User: An arginine on a strand of this actinomycete ester cyclase meets a 91-residue minibinder through charge, packing and hydrogen bonds at once. How should I read the effects of editing the binder?

Target: MTNDQLTRNKNLVADFIQDLFGKGDLTAVDRYLAADFVNHDPPFPGSPDGAAGMRGAAERFRTALPDWRTEVEHLVAEDDLVVEHFHARGTHVGELFGQPGTGRTLTLRGVQIFRIAGDRIVERWGRLDEAGLHTQLTTPWAGGD

Starting binder: MLLIFDMEKNGKLYEVEAFIDDKGAIVLVFDKETGELKAYKTLDYEDFEEEAEELMEDEDFEVEVDEDDTEEEAELKAKAQAIANELIKKL

Predicted starting complex, target first:
């Protein structure tokens, strides 16, 4: 893999994440993901397979946190893989995972790994700090009743 | 679970971030001074358990414990430390 191709692969992933999660452009899944895209780690049980699951995740998070912003901490390409290490935050105003909006700032750290083929994303693995997010959603407020 | 801890080798300090759940683990090793990602590894849960246990049996491996960790956190941190140590050896 040439350095130019590694840079192109990194840019493809960065643009995809910015368009889908940063801008909320749900059409990004059709523009960046291969028709046979496989997500090995969908975000929650019952998520649709493939591109529909990615679209649904973006829609759900941005509905619950309209100011949801992601920030790439590291973006590394090696062979046909791109590692995207990120953090994200937003104000929890809508329902998320059964929890009505709390008004809190929610934060989420994670890592995603994308496989690139033919200038399209064909596979994804991901690990998110789901336990930390669950804690933030369920911890009682200190100033509450 | 996200575990974050430091490791040192040959005077060089690394920050390790380990994302672990019931499907597997992703372990990342960063240069703590520059923030550069130096190495990473992905493992399904079965491989994570097997590789960590084999590495932990090596006499050269030393576990760092934090007295405030729960028993689960300490166990997972030890496994992540073993994986990260192997990654750092290759740097």
């Amino acid at each position: 893999m040439t350095n130019d191709q590694l840079t192109r692969n990194k840019n493809l992933v960065a643009d995809f994440i910015q368009d889908l999660f940063g801008k909320g452009d749900l059409t990004a899944v059709d523009r960046y993901l291969a028709a046979d895209f496989v997500n090995h780690d969908p975000p929650f049980p019952g998520s649709p397979d493939g591109a529909a699951g990615m679209r649904g995740a973006a829609e759900r998070f941005r509905t619950a946190l309209p100011d949801w912003r992601t920030e790439v901490e590291h973006l590394v390409a090696e062979d046909d893989l791109v590692v995207e290490h990120f953090h994200a935050r937003g104000t929890h105003v809508g329902e998320l995972f059964g929890q009505p909006g709390t008004g809190r700032t929610l934060t989420l750290r994670g890592v995603q790994i994308f496989r690139i083929a033919g200038d399209r994303i064909v596979e994804r693995w991901g690990r998110l700090d789901e336990a930390g997010l669950h804690t933030q959603l369920t911890t009682p407020w200190a100033g509450g009743d | 679970m996200l575990l974050i801890f430091d490791m040192e080798k040959n005077g060089k300090l690394y920050e390790v971030e380990a994302f672990i759940d019931d499907k597997g683990a992703i372990v990342l090793v960063f240069d703590k001074e520059t923030g550069e990602l130096k190495a990473y590894k992905t493992l399904d849960y079965e491989d994570f358990e097997e590789e960590a246990e084999e590495l932990m049996e090596d006499e050269d491996f030393e576990v760092e414990v934090d007295e405030d960790d729960t028993e689960e956190e300490a166990e997972l941190k030890a496994k992540a430390q073993a994986i990260a140590n192997e990654l750092i050896k290759k740097l």

Reply: As predictions. Every structure and binding outcome here is computed, and none is measured.

User: Does p.Leu37Gly gain or lose affinity relative to the start, our first incumbent?

Reply: It loses a great deal of predicted affinity. Leu37, on binder strand 4, rests against target His74 and Val76. Glycine removes that nonpolar side chain, probably leaving the patch uncovered, and the mutant has no reliable placement.

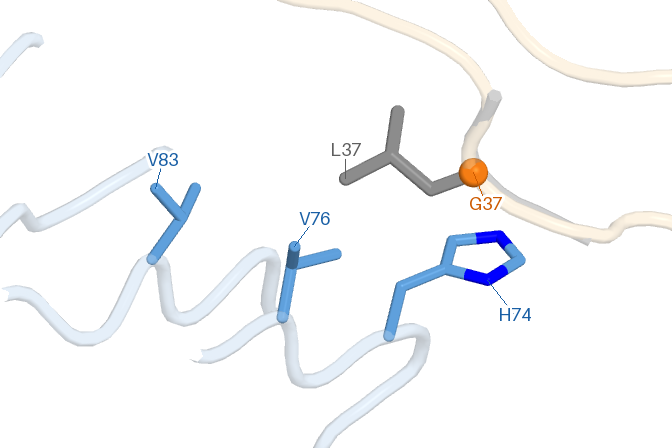
The p.Leu37Gly site with target His74, Val76 and Val83, showing the old side chain in gray, the new in orange and target residues in blue. Each close-up shows one of several predicted models, with close polar atoms joined by dashes; the text goes by what most predictions agree on, which may be fewer bonds.

User: What happens to binding with p.Gly35Asn?

Reply: It is predicted to rise, making this mutant the incumbent. Either residue, on strand 4, makes a backbone hydrogen bond to target His74. Binder Ile26 now reaches target Ile113, while binder Glu17 nears the similarly charged target Glu73. These mixed shifts don't clearly explain the gain.

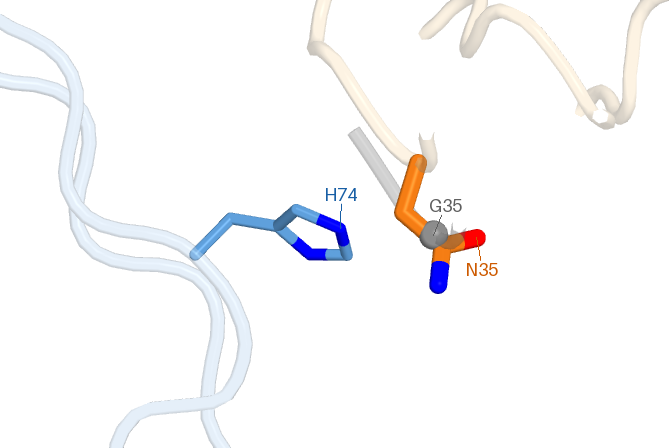
The p.Gly35Asn edit beside target His74.

User: Is p.Leu2His predicted to be the better binder?

Reply: No, it is predicted worse. On strand 1, histidine touches target Arg109 and Asp129 as leucine does, but the backbone hydrogen bond to Asp129 disappears. Binder Ile26 also leaves target Ile113. Leucine's nonpolar shape may fit better.

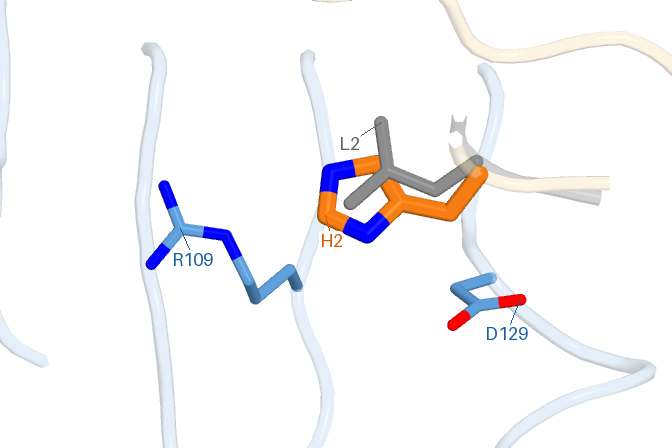
The p.Leu2His edit with target Arg109 and Asp129.

User: Would p.Leu2Glu mature affinity?

Reply: No, it erodes predicted affinity. Glutamate trades leucine's contacts for a salt bridge to target Arg109, plus packing and hydrogen bonding with target His85. Binder Glu17 and Phe19 lose their hold on that arginine, suggesting the newcomer competes with its neighbours.

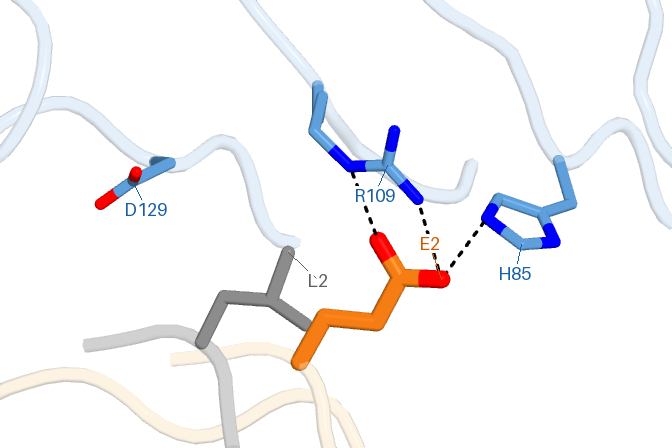
The p.Leu2Glu edit among target His85, Arg109 and Asp129.

User: How does p.Ala25Ser alter the interaction?

Reply: The modelled interaction is diminished. Both residues, on strand 3, only graze target Arg127. Binder Ile26 loses contact with target Ile113, but the cause of the decline is unclear.

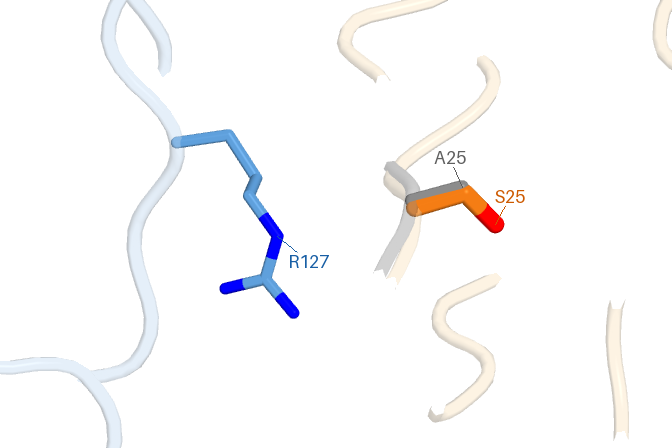
The p.Ala25Ser edit near target Arg127.

User: Is binding worse or better with p.Glu17Tyr?

Reply: Far worse, as predicted for this mutant. Glu17, on binder strand 2, hydrogen-bonds to target His85 and pairs with target Arg109. Bulky, uncharged tyrosine probably cannot serve both partners, and no dependable complex emerges.

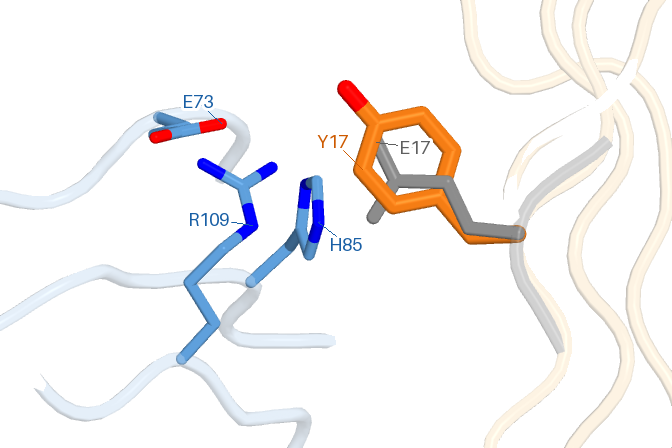
The p.Glu17Tyr mutant overlaid on the incumbent's pose, with target Glu73, His85 and Arg109.

User: Does p.Gly24Gln lose or gain affinity?

Reply: Predicted affinity drops sharply. Gly24, on binder strand 3, makes a backbone hydrogen bond to target Arg127. With glutamine the binder's position becomes uncertain, perhaps because such a close approach leaves no room for a side chain.

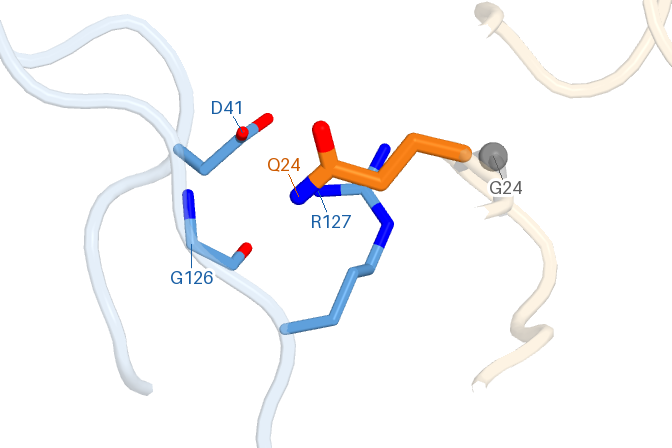
The p.Gly24Gln mutant overlaid on the incumbent's pose, with target Asp41, Gly126 and Arg127.

User: What does p.Tyr40Val do to binding?

Reply: Computed binding goes up, and the edit joins p.Gly35Asn in the incumbent. On strand 4, tyrosine lies against target Val83 and Ile113. Valine keeps only Val83, and binder Ile26 also parts from target Ile113. Lost contacts don't explain a gain, though valine's preference for strands might.

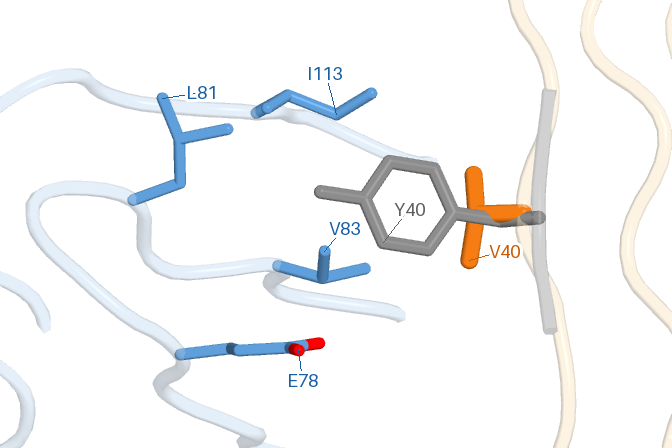
The p.Tyr40Val edit with target Glu78, Leu81, Val83 and Ile113.

User: Is p.Asp21Glu expected to bind better?

Reply: No, it is predicted far worse. Asp21, on binder strand 2, nestles against target Arg127 and forms a salt bridge with it, despite target Glu130 nearby. Glutamate keeps the charge yet yields no trustworthy arrangement, so side-chain length appears to matter.

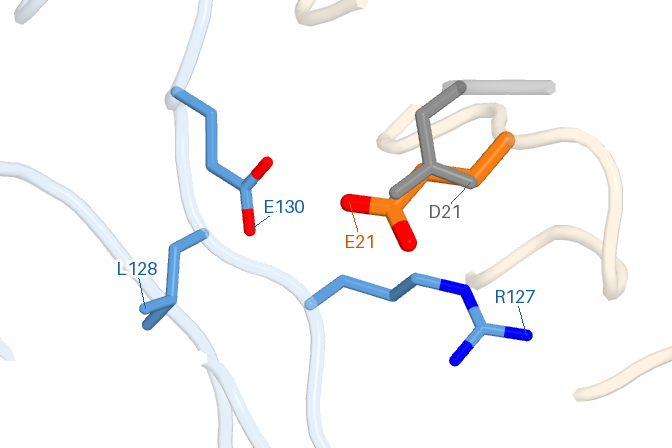
The p.Asp21Glu edit with target Arg127, Leu128 and Glu130.

User: Would p.Met1His count as affinity-maturing?

Reply: No, modelled affinity falls. At the start of strand 1, methionine and histidine alike merely brush target Asp129 and Ala131, so the contacts offer no explanation.

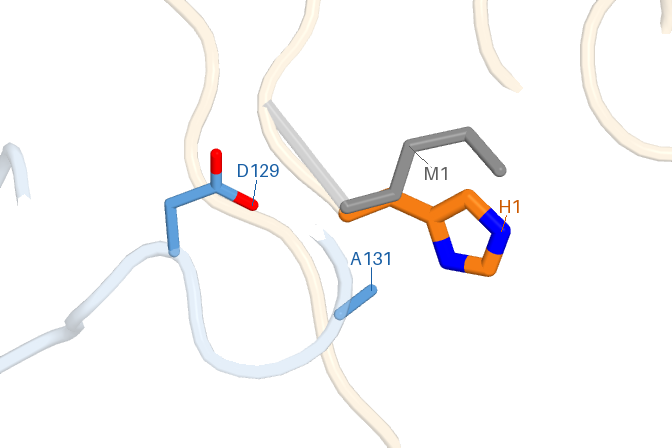
The p.Met1His edit near target Asp129 and Ala131.

User: How does p.Thr42Leu change the interaction?

Reply: The predicted interaction is greatly enhanced, and this mutant becomes the incumbent. Threonine, on strand 4, has no lasting contact with the target, whereas leucine reaches target Trp125. Covering that aromatic ring plausibly outweighs the contact binder Leu37 loses with target Val83.

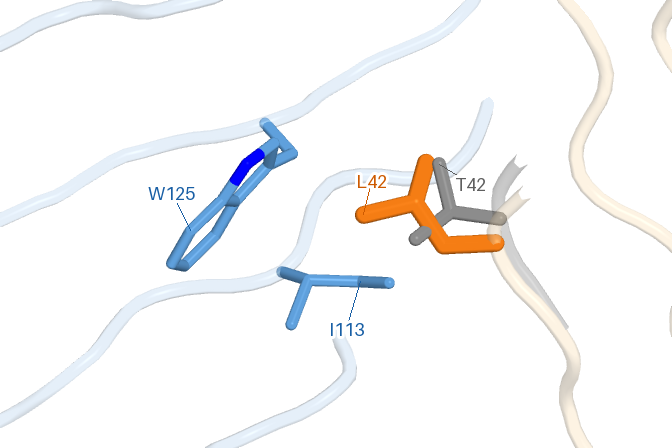
The p.Thr42Leu edit with target Ile113 and Trp125.

User: On this incumbent, is binding worse or better with p.Leu2Glu?

Reply: It is predicted to be much worse. Glutamate keeps leucine's packing partners, target Arg109 and Asp129, forming a salt bridge with the former but bringing like charge to the latter. Binder Leu42 and Leu43 gain contacts, yet binder Asp21 loses target Arg127 and binder Phe19 loses target Leu128. Again, a new salt bridge seems to cost an existing one.

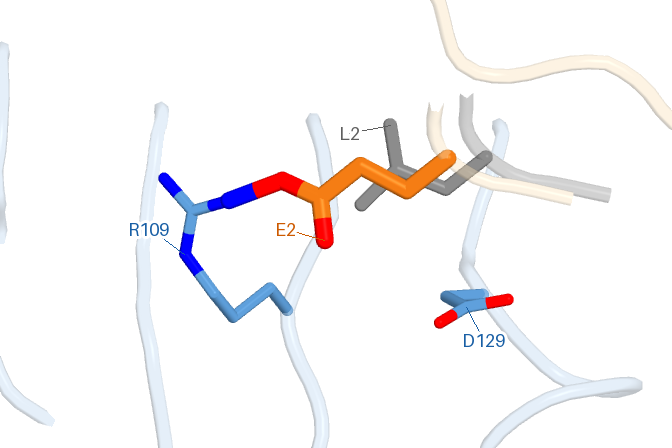
The p.Leu2Glu edit beside target Arg109 and Asp129.

User: Does p.Glu17Leu gain affinity or lose it?

Reply: It loses heavily in the prediction, with no settled binding position. Leucine cannot supply glutamate's hydrogen bond to target His85 or salt bridge to target Arg109. Together with the tyrosine mutant, this suggests the carboxylate itself matters.

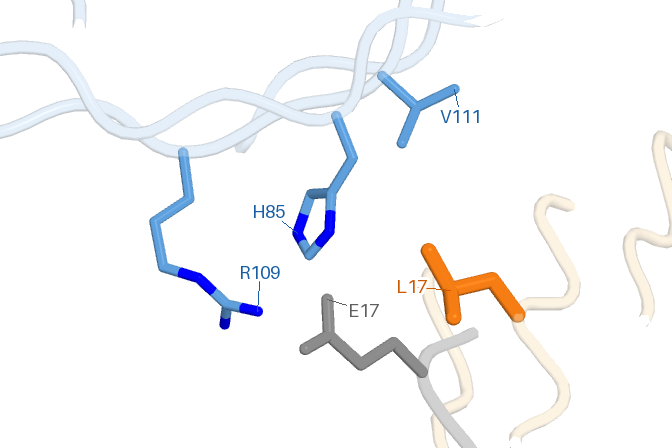
The p.Glu17Leu edit with target His85, Arg109 and Val111.

User: What happens to binding in the p.Phe19Lys mutant?

Reply: It is expected to fall steeply. Phe19, on binder strand 2, spreads across target Arg109, Gly110, Val111, Arg127 and Leu128. Lysine gives no convincing complex, probably because it replaces a broad ring with positive charge between arginines.

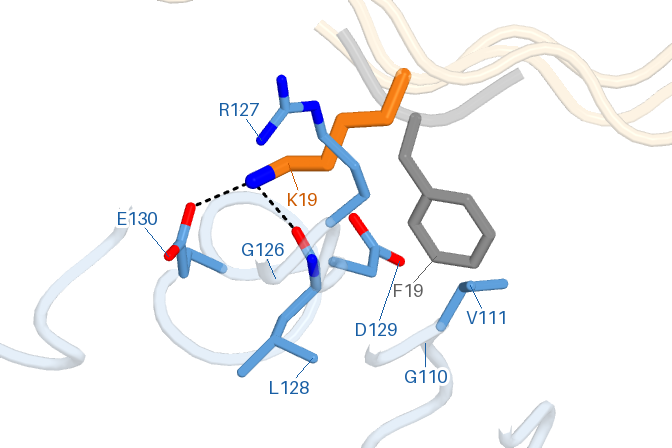
The p.Phe19Lys edit with target residues including Gly110, Val111, Arg127 and Leu128.

User: Is p.Leu42Phe the better binder?

Reply: No, it is predicted worse. Phenylalanine keeps target Trp125 and adds target Leu81 and Ile113, while binder Lys23 gains polar contacts with target His40 and Asp41. Those additions don't account for the decline, although the rigid ring may fit less comfortably than leucine.

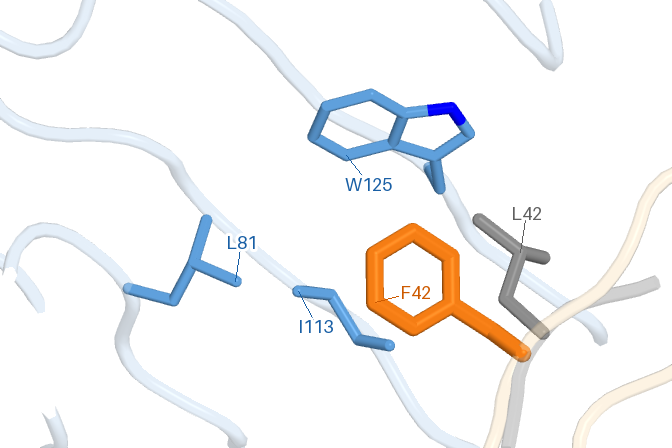
The p.Leu42Phe edit with target Leu81, Ile113 and Trp125.

User: Would p.Ile26Ser mature affinity?

Reply: No, it severely erodes computed affinity. On strand 3, isoleucine covers target Val111, Gly126 and Arg127, while serine retains only Arg127. Despite new contacts elsewhere, binder Phe19 leaves target Val111, and binder Leu2 leaves target Arg109 and Asp129. Removing this nonpolar bulk appears to unsettle the surrounding interface.

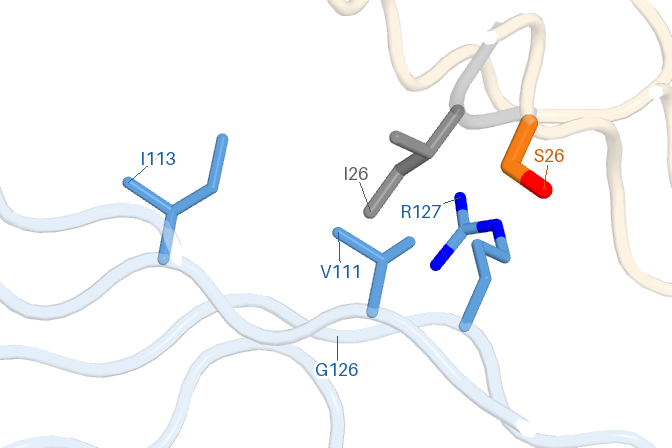
The p.Ile26Ser edit with target Val111, Ile113, Gly126 and Arg127.

User: Which design is best overall?

Reply: The one carrying p.Gly35Asn, p.Tyr40Val and p.Thr42Leu. It is predicted to bind far better than the start, with a confidently modelled interface.

Final binder: MLLIFDMEKNGKLYEVEAFIDDKGAIVLVFDKETNELKAVKLLDYEDFEEEAEELMEDEDFEVEVDEDDTEEEAELKAKAQAIANELIKKL

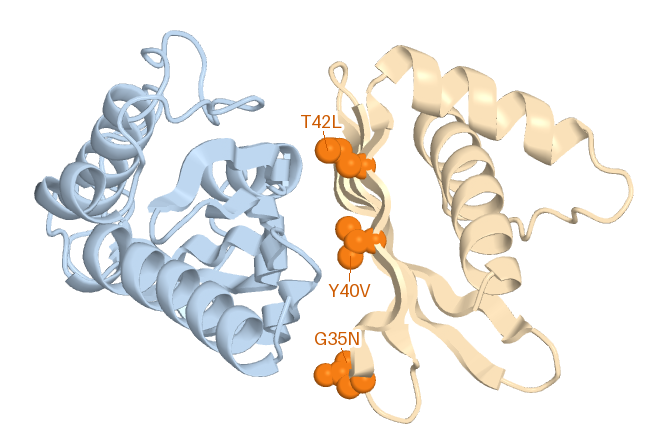
The whole final complex, with the target pale blue, the binder pale orange and side chains that differ from the start as orange spheres.

User: What does this target want from a binder?

Reply: The predictions favor a sheet with a nonpolar centre: binder Phe19, Ile26 and Leu28 gathered over target Val111. Beside it they favor precisely placed acids, with binder Glu17 meeting target His85 and Arg109, and the shorter binder Asp21 meeting target Arg127.

Binder Phe30 and Leu37 extend the packing around target His74, where binder Asn35 makes a backbone hydrogen bond. Moderately sized aliphatic side chains are preferred elsewhere: binder Val40 against target Val83, binder Leu42 against target Trp125, and binder Leu2 against target Arg109 and Asp129.

On the binder, the predictions argue against stripping nonpolar bulk from positions 19, 26 or 37, neutralizing Glu17, lengthening Asp21, enlarging Gly24 or making position 2 polar. They also prefer Met1 to histidine and Ala25 to serine. Extra contacts from a larger ring or another salt bridge do not by themselves improve predicted binding.